Tuning a minibinder against a Sphingobacteriaceae acyltransferase

The target is an acyltransferase from Sphingobacteriaceae, or possibly one domain of it. The site lies toward its N-terminus, where helices bearing both hydrophobic and basic side chains adjoin loops and short strands.

Target sequence: MYRYIKNTLRKLLSTKAYRLFPKSDSINIAPTLIMGKNVNINVAYPDVNINIGNNVIFKEFCSVLVFSKAKLTIGNNIFFNNYCSINCLDQITIGDNTIIGESVKMYDHNHAYEKSPIVKTHPSEYTLGAINIGKDCWIGSNVTILKGVTIGDNVIIGANCLIYKSIPSNSIVKALASVEINTF

Starting 92-residue minibinder: SMSMMQVYLNFFRAFAKTEAGKELVAVIKKYSDKSNKKIYEEAMKFLKSSQSENAQALANIFEDIMKDDDDKEDDYKLIVEVLNLIVELHDQ

Predicted structure:
């Protein structure tokens, strides 16, 4: 890790690479960011707003997509386990000290469609709704968070939950269904 | 895809415009005729005493550079080169 920091800084200094990167006052990412293998943060310019605080970790195979005119705000001391997906078309905010399990998905949008006897989709049109996740949360593995959801502070979400309604602070959310197996 | 080089550059540009960044620049200019080690020591003294979260983040980067014990003089030189970049970005 420390050898990679030195090599990255030497490359920046020696190539005068700042002529090659677009100037953007709206992208503020703390240099303590750790990106594991196969982590991608893809930005669809122009007019994005990205703020990532201190001590944020993306483990492996995480995908972050920030669309033009979207706003992504990630606080301090946040951990994303493997295979998380953040597709930000509108606004996603995550508060401090939140732990996010494997394969958590956040979609602040949905494809637009027409109500008719046969469902028709408009693949280039979206319905949007901001996602807000408070501080001190623990989001279990395989949780999907849909557009327009606000999750308060100090919330625990069990694995495999689909979150389509806002959750007040100081809550524990569990999936409704379980399997009971009785062998002879 | 965004690289860590872009992350560092954007951070240095933003930090150079802050009050803490301006104060750090003043420290670097004050000790500009001293050794790389002395410049590092005075810069770290300022950064660790600052109330700015961004100053603390910069101090952490420099501490991480110094944790690789292979060649401290080369590490001081690298850190001073980064500090000089911040001065350049401030002066633009």
């Amino acid at each position: 890790m420390y050898r990679y920091i030195k090599n990255t800084l030497r490359k920046l200094l020696s190539t005068k690479a700042y002529r090659l990167f677009p100037k953007s006052d709206s992208i503020n990412i703390a240099p303590t960011l750790i990106m594991g293998k196969n982590v991608n943060i893809n930005v669809a310019y122009p007019d994005v707003n990205i703020n990532i605080g201190n001590n944020v970790i993306f483990k492996e195979f995480c995908s972050v997509l920030v669309f033009s005119k979207a706003k992504l705000t990630i606080g301090n001391n946040i951990f994303f386990n493997n295979y998380c997906s953040i597709n930000c078309l509108d606004q996603i905010t995550i508060g401090d000290n939140t732990i996010i399990g494997e394969s958590v998905k956040m979609y602040d949008h949905n494809h637009a469609y027409e109500k008719s006897p046969i469902v028709k989709t408009h693949p280039s049109e979206y319905t949007l709704g901001a996602i807000n996740i408070g501080k001190d949360c623990w989001i279990g593995s395989n949780v999907t968070i849909l557009k327009g959801v606000t999750i308060g502070d100090n919330v625990i979400i069990g694995a495999n939950c689909l979150i389509y309604k806002s959750i007040p602070s100081n809550s524990i959310v569990k999936a409704l269904a379980s399997v009971e197996i009785n062998t002879f | 895809s965004m690289s860590m080089m872009q992350v560092y550059l954007n951070f240095f540009r933003a930090f150079a415009k802050t009050e803490a960044g301006k104060e750090l620049v003043a420290v670097i200019k004050k000790y500009s005729d001293k050794s790389n080690k002395k410049i590092y020591e005075e810069a770290m003294k300022f950064l660790k005493s600052s109330q700015s979260e961004n100053a603390q983040a910069l101090a952490n980067i420099f501490e991480d550079i110094m944790k690789d014990d292979d060649d401290k003089e080369d590490d001081y030189k690298l850190i001073v080169e980064v500090l000089n970049l911040i001065v350049e970005l401030h002066d633009q």

All structures and binding changes here are computational predictions, not experimental observations. Every swap is in the binder, and each mutant is compared with the parent sequence, the best design up to that point. The starting design has no reliable placement on the target.

The M2I and L9A mutant is predicted to engage the target far more strongly than the starting design. A defined complex appears. Binder I2, in the N-terminal loop, nestles against target I29, I41 and V43 and makes a backbone hydrogen bond with I41, while A9 in helix 1 meets target L12, Y18 and F21. Isoleucine suits an extended backbone, and alanine may let the helix sit closer, though their contributions cannot be separated. This becomes the parent sequence.

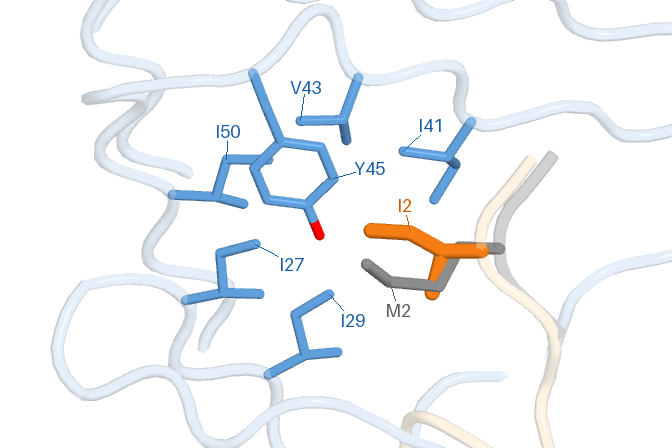
M2I, with the old side chain gray, the new one orange, and target residues including I29, I41 and V43 blue. Only one of the repeated predictions is pictured each time, with dashes for its possible hydrogen bonds; the description keeps to bonds found in a majority of the models.

For I2E with V7E, the predicted verdict is a greatly impaired binder. The complex is no longer well defined. Both original side chains touch target I29, and burying carboxylates on that greasy surface is probably costly. The parent stays.

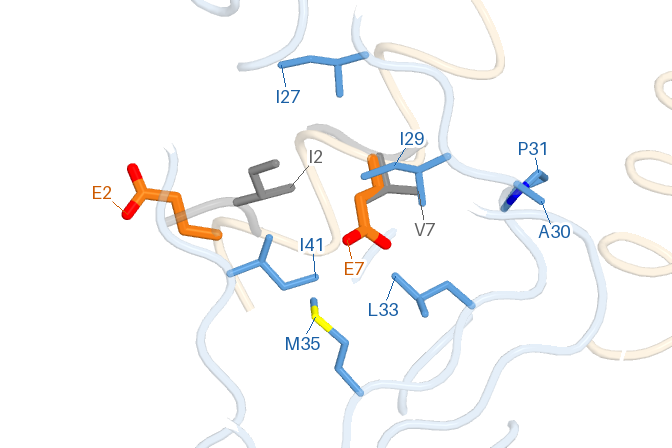
I2E and V7E laid onto the parent's pose, near target I27, I29 and I41.

With Y8F and D69E, the modelled interface is worse than the parent's. In helix 1, F8 keeps the tyrosine's contacts with target T8, L9 and P31, and binder loop position 69 has no lasting contact either way. The contacts do not explain the loss, and neither swap is kept.

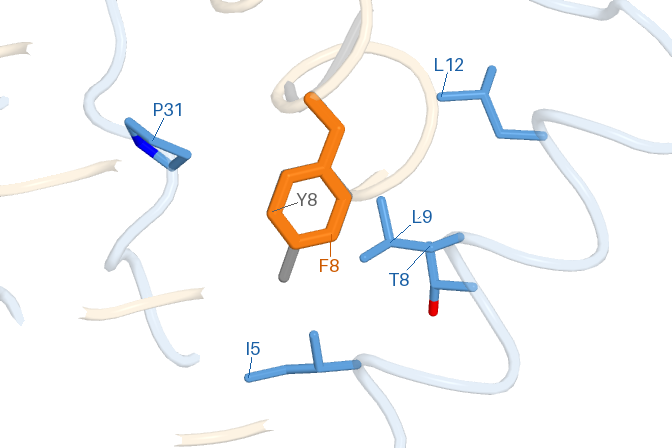
Y8F beside target T8, L9 and P31.

I2M with M5E is predicted to make a far poorer binder. The model cannot settle on a placement. Position 2 regains its flexible starting methionine, while helix 1 trades M5, which lies against target K11, L12 and F21, for a charge. Either could loosen the hydrophobic fit, and both are dropped.

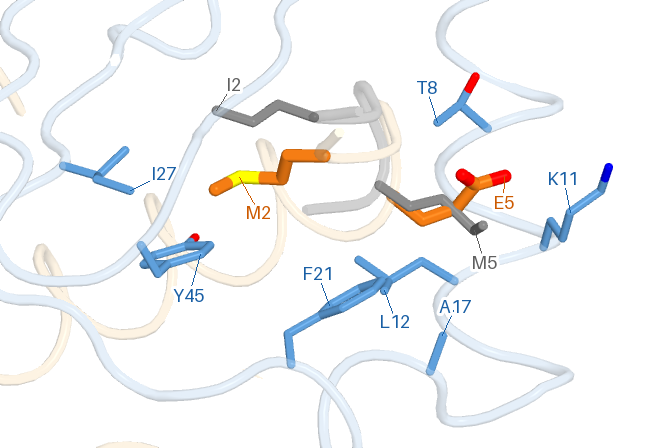
M5E and I2M laid onto the parent's pose, with target K11, L12, F21 and I27.

Predicted binding after Q6Y and L85M is on par with the parent's. Binder Y6 touches target F21 as glutamine did, and M85 in helix 5 adds target L12 to leucine's contacts with L13 and Y18. Elsewhere, binder N10 gains a hydrogen bond to the target I27 backbone, and E81 and E88 reach target L13 and Y18. The extra contacts bring no clear benefit, so the parent stays.

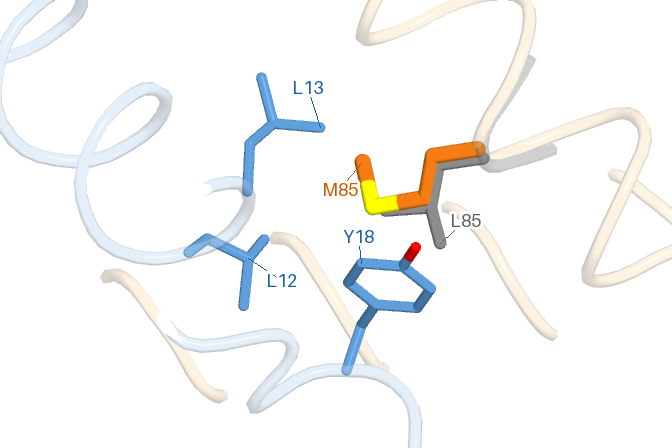
L85M against target L12, L13 and Y18.

The F11L and D69E mutant is expected to engage the target far more weakly. Its placement becomes uncertain. Binder F11 in helix 1 rests on target P31, and aromatic rings pair well with proline. Since an earlier mutant stayed docked with D69E, losing the ring is the likelier cause. Both swaps are discarded.

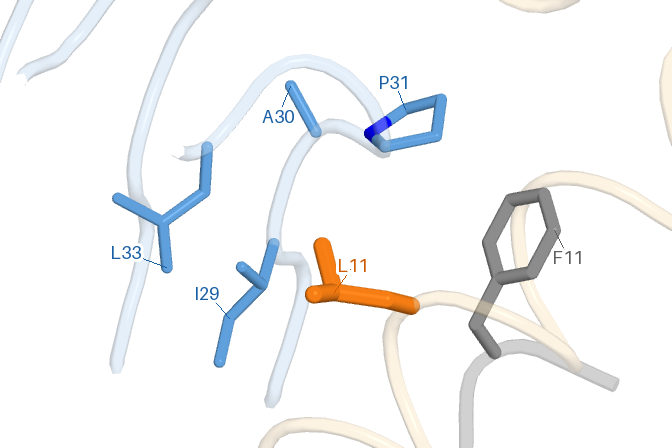
F11L near target I29, A30, P31 and L33.

For A57L with I61V, the computed verdict is an improved binder. Both helix 4 positions still touch target P31, and the longer L57 also reaches target N54. Binder I65 and E88 gain contacts with target L9 and Y18, while F12 and V82 lose theirs with target L12 and L9. Growing one side chain and trimming its neighbor may seat the helix better. Both swaps join the parent sequence.

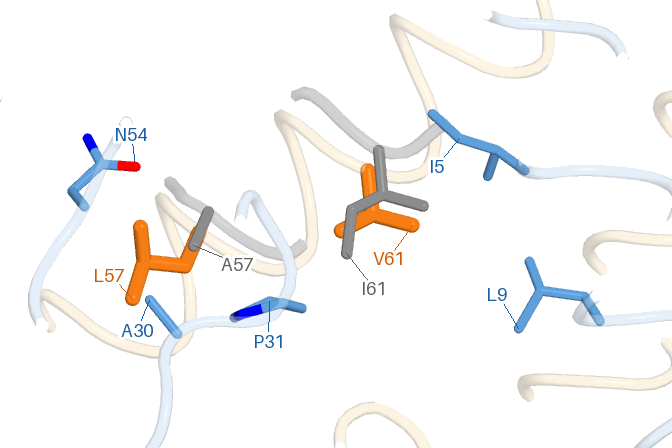
A57L and I61V around target P31 and N54.

With A9R and R13Q, the predicted interface is far worse. No convincing complex forms. Arginine probably crowds the space A9 occupies among target L12, Y18 and F21. Further along helix 1, glutamine may not reproduce R13's hydrogen bond to the target Y18 backbone or its contact with target K23. The parent is unchanged.

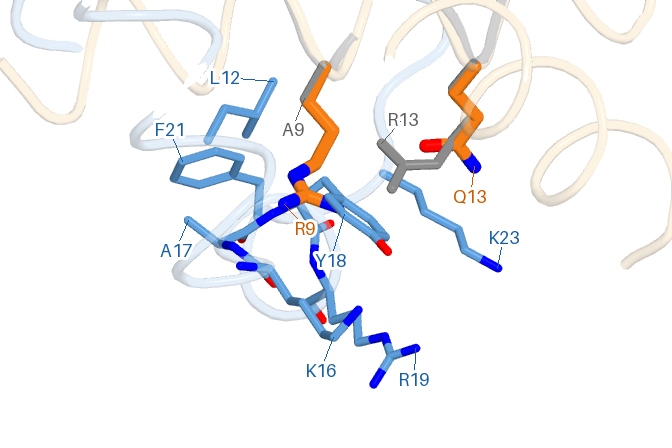
A9R and R13Q laid onto the parent's pose, by target L12, Y18, F21 and K23.

D68E with D75Y is expected to give a far poorer binder. The docking is no longer dependable. These aspartates, in helices 4 and 5, both form salt bridges with target K6. One swap lengthens an acid and the other removes one, plausibly disrupting the grip on that lysine. Neither is retained.

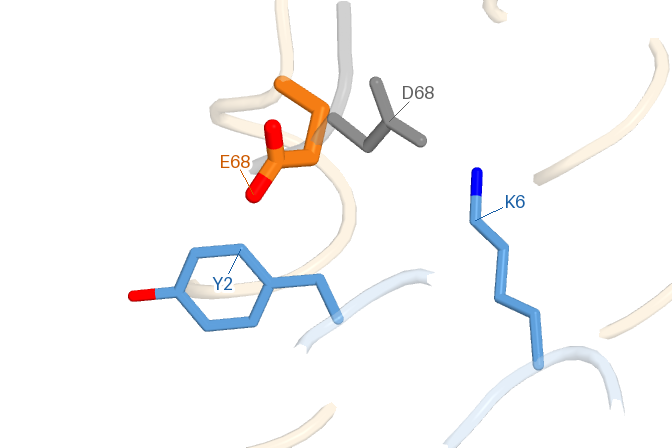
D68E laid onto the parent's pose, near target Y2 and K6.

Modelled binding after V7A and L57K is far worse than the parent's. The binder has no clear position on the target. Alanine offers less surface to target I29, and lysine brings a charge to where leucine meets target P31 and N54. Both plausibly weaken nonpolar packing, and the parent stands.

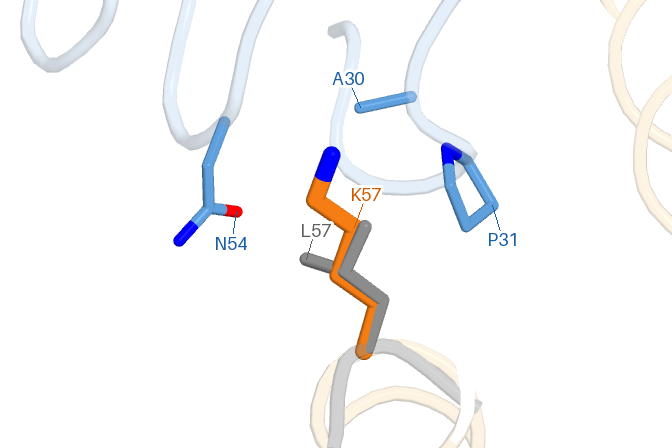
L57K laid onto the parent's pose, beside target A30, P31 and N54.

The M5E and E88A mutant is predicted to engage the target less strongly. Binder E5 gains a salt bridge with target K11 but loses methionine's contact with F21. In helix 5, A88 gives up the glutamate's hydrogen bond to target Y18 and salt bridge with R19. Binder Y8 now hydrogen-bonds to the target P31 backbone, and F12 and V82 regain their contacts, apparently without compensating. The complex survives M5E here, hinting that I2M mattered in their earlier pairing, although the parent differed. Neither swap is kept.

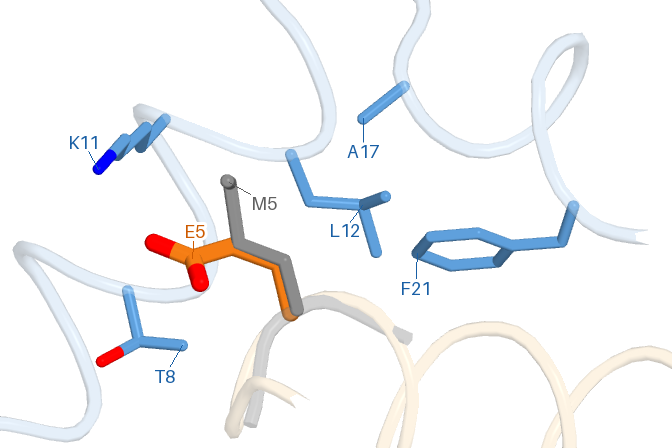
M5E among target T8, K11, L12 and F21.

For R13Q with D75E, the predicted verdict is a severely impaired binder. The binding mode becomes unresolved. Binder R13 is again taken from the target Y18 backbone, and glutamate at 75 keeps its charge but may be too long to meet target K6 well. Either could be responsible, and the parent stays.

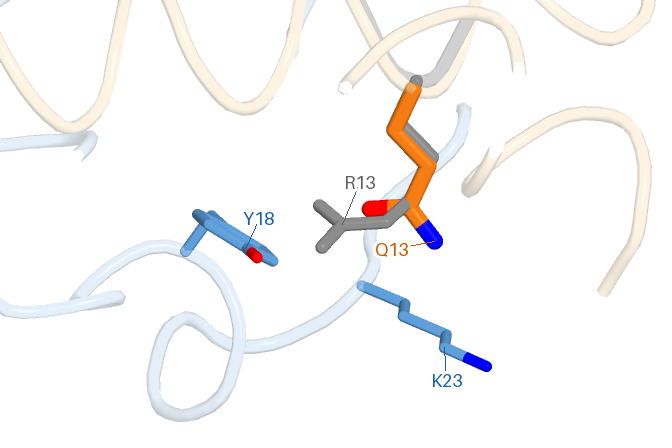
R13Q laid onto the parent's pose, near target Y18 and K23.

With Y8R and L85A, the computed interface is far worse. The model finds no trustworthy arrangement. Arginine replaces a ring set among target I5, T8, L9 and P31, and alanine shortens the leucine covering target L13 and Y18. Hydrophobic contact probably suffers at both places, so both swaps are dropped.

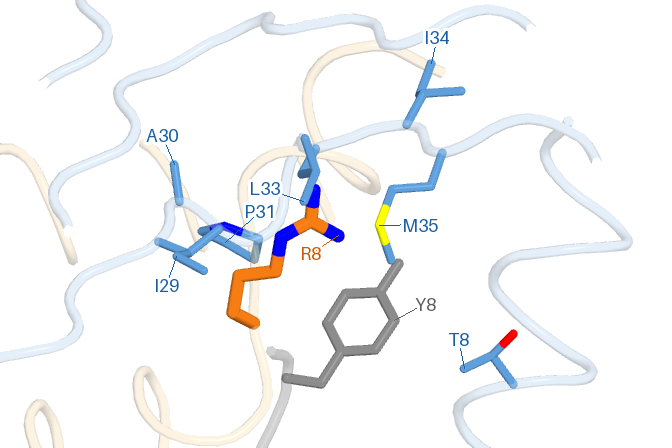
Y8R laid onto the parent's pose, near target T8, P31 and L33.

Q6V with Y8F is predicted to make a far poorer binder. It stays docked, with V6 still on target F21, but F8 loses target I5. Binder S1 loses its hydrogen bond to the target I41 backbone and M4 leaves target L33, while F12 regains target L12. Valine's low helix propensity may unsettle the start of helix 1. Both Y8F mutants fare worse, suggesting that the hydroxyl helps, though neither isolates it. The parent remains.

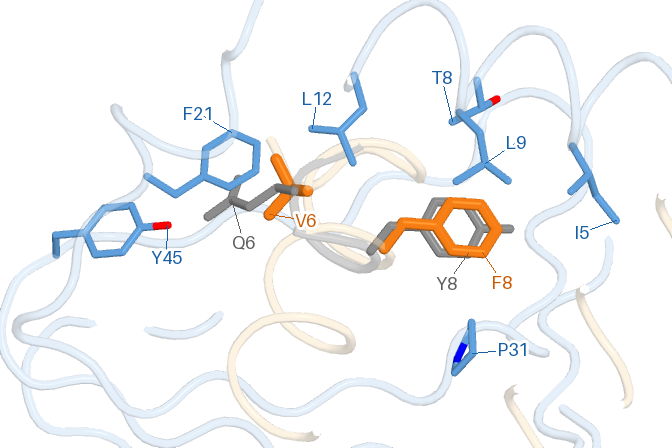
Y8F and Q6V with target I5, L9, F21 and P31.

Predicted binding after D74S and H90Y is better than the parent's. In helix 5, S74 replaces a salt bridge to target R10 with a hydrogen bond, and position 90 has no persistent target contact before or after. Serine might ease crowding of negative charge near binder D75, but the contacts do not settle which swap helps. Both enter the parent sequence.

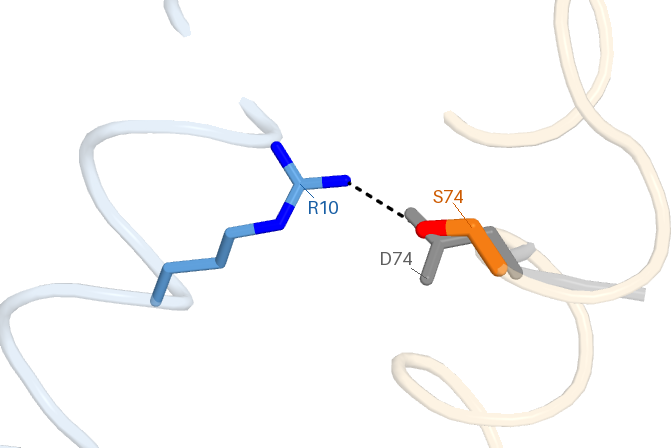
D74S beside target R10.

The L57I and D68L mutant is expected to engage the target far more weakly. The complex loses definition. Leucine cannot make the salt bridges that binder D68 now forms with target R3 and K6, and isoleucine's branching may fit less well at target P31 and N54. Neither is carried forward.

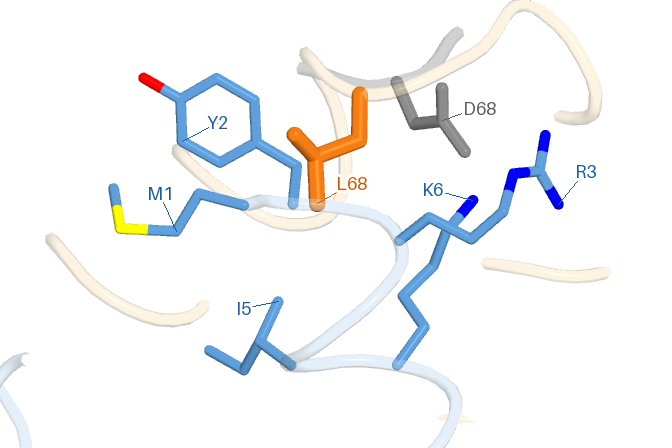
D68L laid onto the parent's pose, near target Y2, R3 and K6.

For D75L with L89M, the modelled verdict is a greatly impaired binder. Its position on the target is again uncertain. Binder L89 only grazes target Y18, so losing D75's salt bridge to target K6 seems the likelier cause. The parent stands.

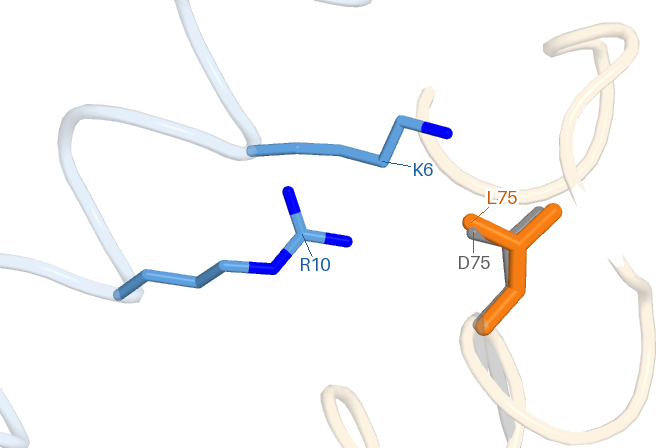
D75L laid onto the parent's pose, near target K6 and R10.

The best design carries M2I, L9A, A57L, I61V, D74S and H90Y. It has a confidently modelled interface and is predicted to bind far better than the starting design.

Final sequence: SISMMQVYANFFRAFAKTEAGKELVAVIKKYSDKSNKKIYEEAMKFLKSSQSENAQLLANVFEDIMKDDDDKESDYKLIVEVLNLIVELYDQ

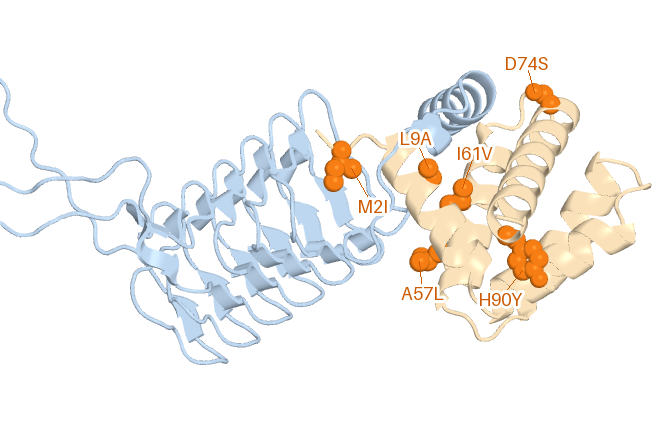
The final complex, with the target pale blue, the binder pale orange, and side chains that differ from the start as orange spheres.

Because the swaps come in pairs, preferences at single positions remain inferences. The predictions favor a hydrophobic center: binder I2 and V7 against target I29, with I2 also hydrogen-bonded to the target I41 backbone, and M5 and a small A9 against target L12 and F21. Around target P31 they favor tyrosine at binder position 8, an aromatic ring at 11, and leucine at 57 with valine at 61. Over target L13 and Y18, leucine or methionine appears to serve at 85.

At the polar rim, they favor binder aspartates at 68 and 75 for target K6, E88 for target Y18 and R19, and R13 for the target Y18 backbone. A neutral serine at 74 suffices for target R10. They disfavor putting charges into the hydrophobic center, enlarging position 9, shrinking the nonpolar anchors, and replacing the aspartates at 68 and 75, where even the mutants carrying glutamate fare poorly.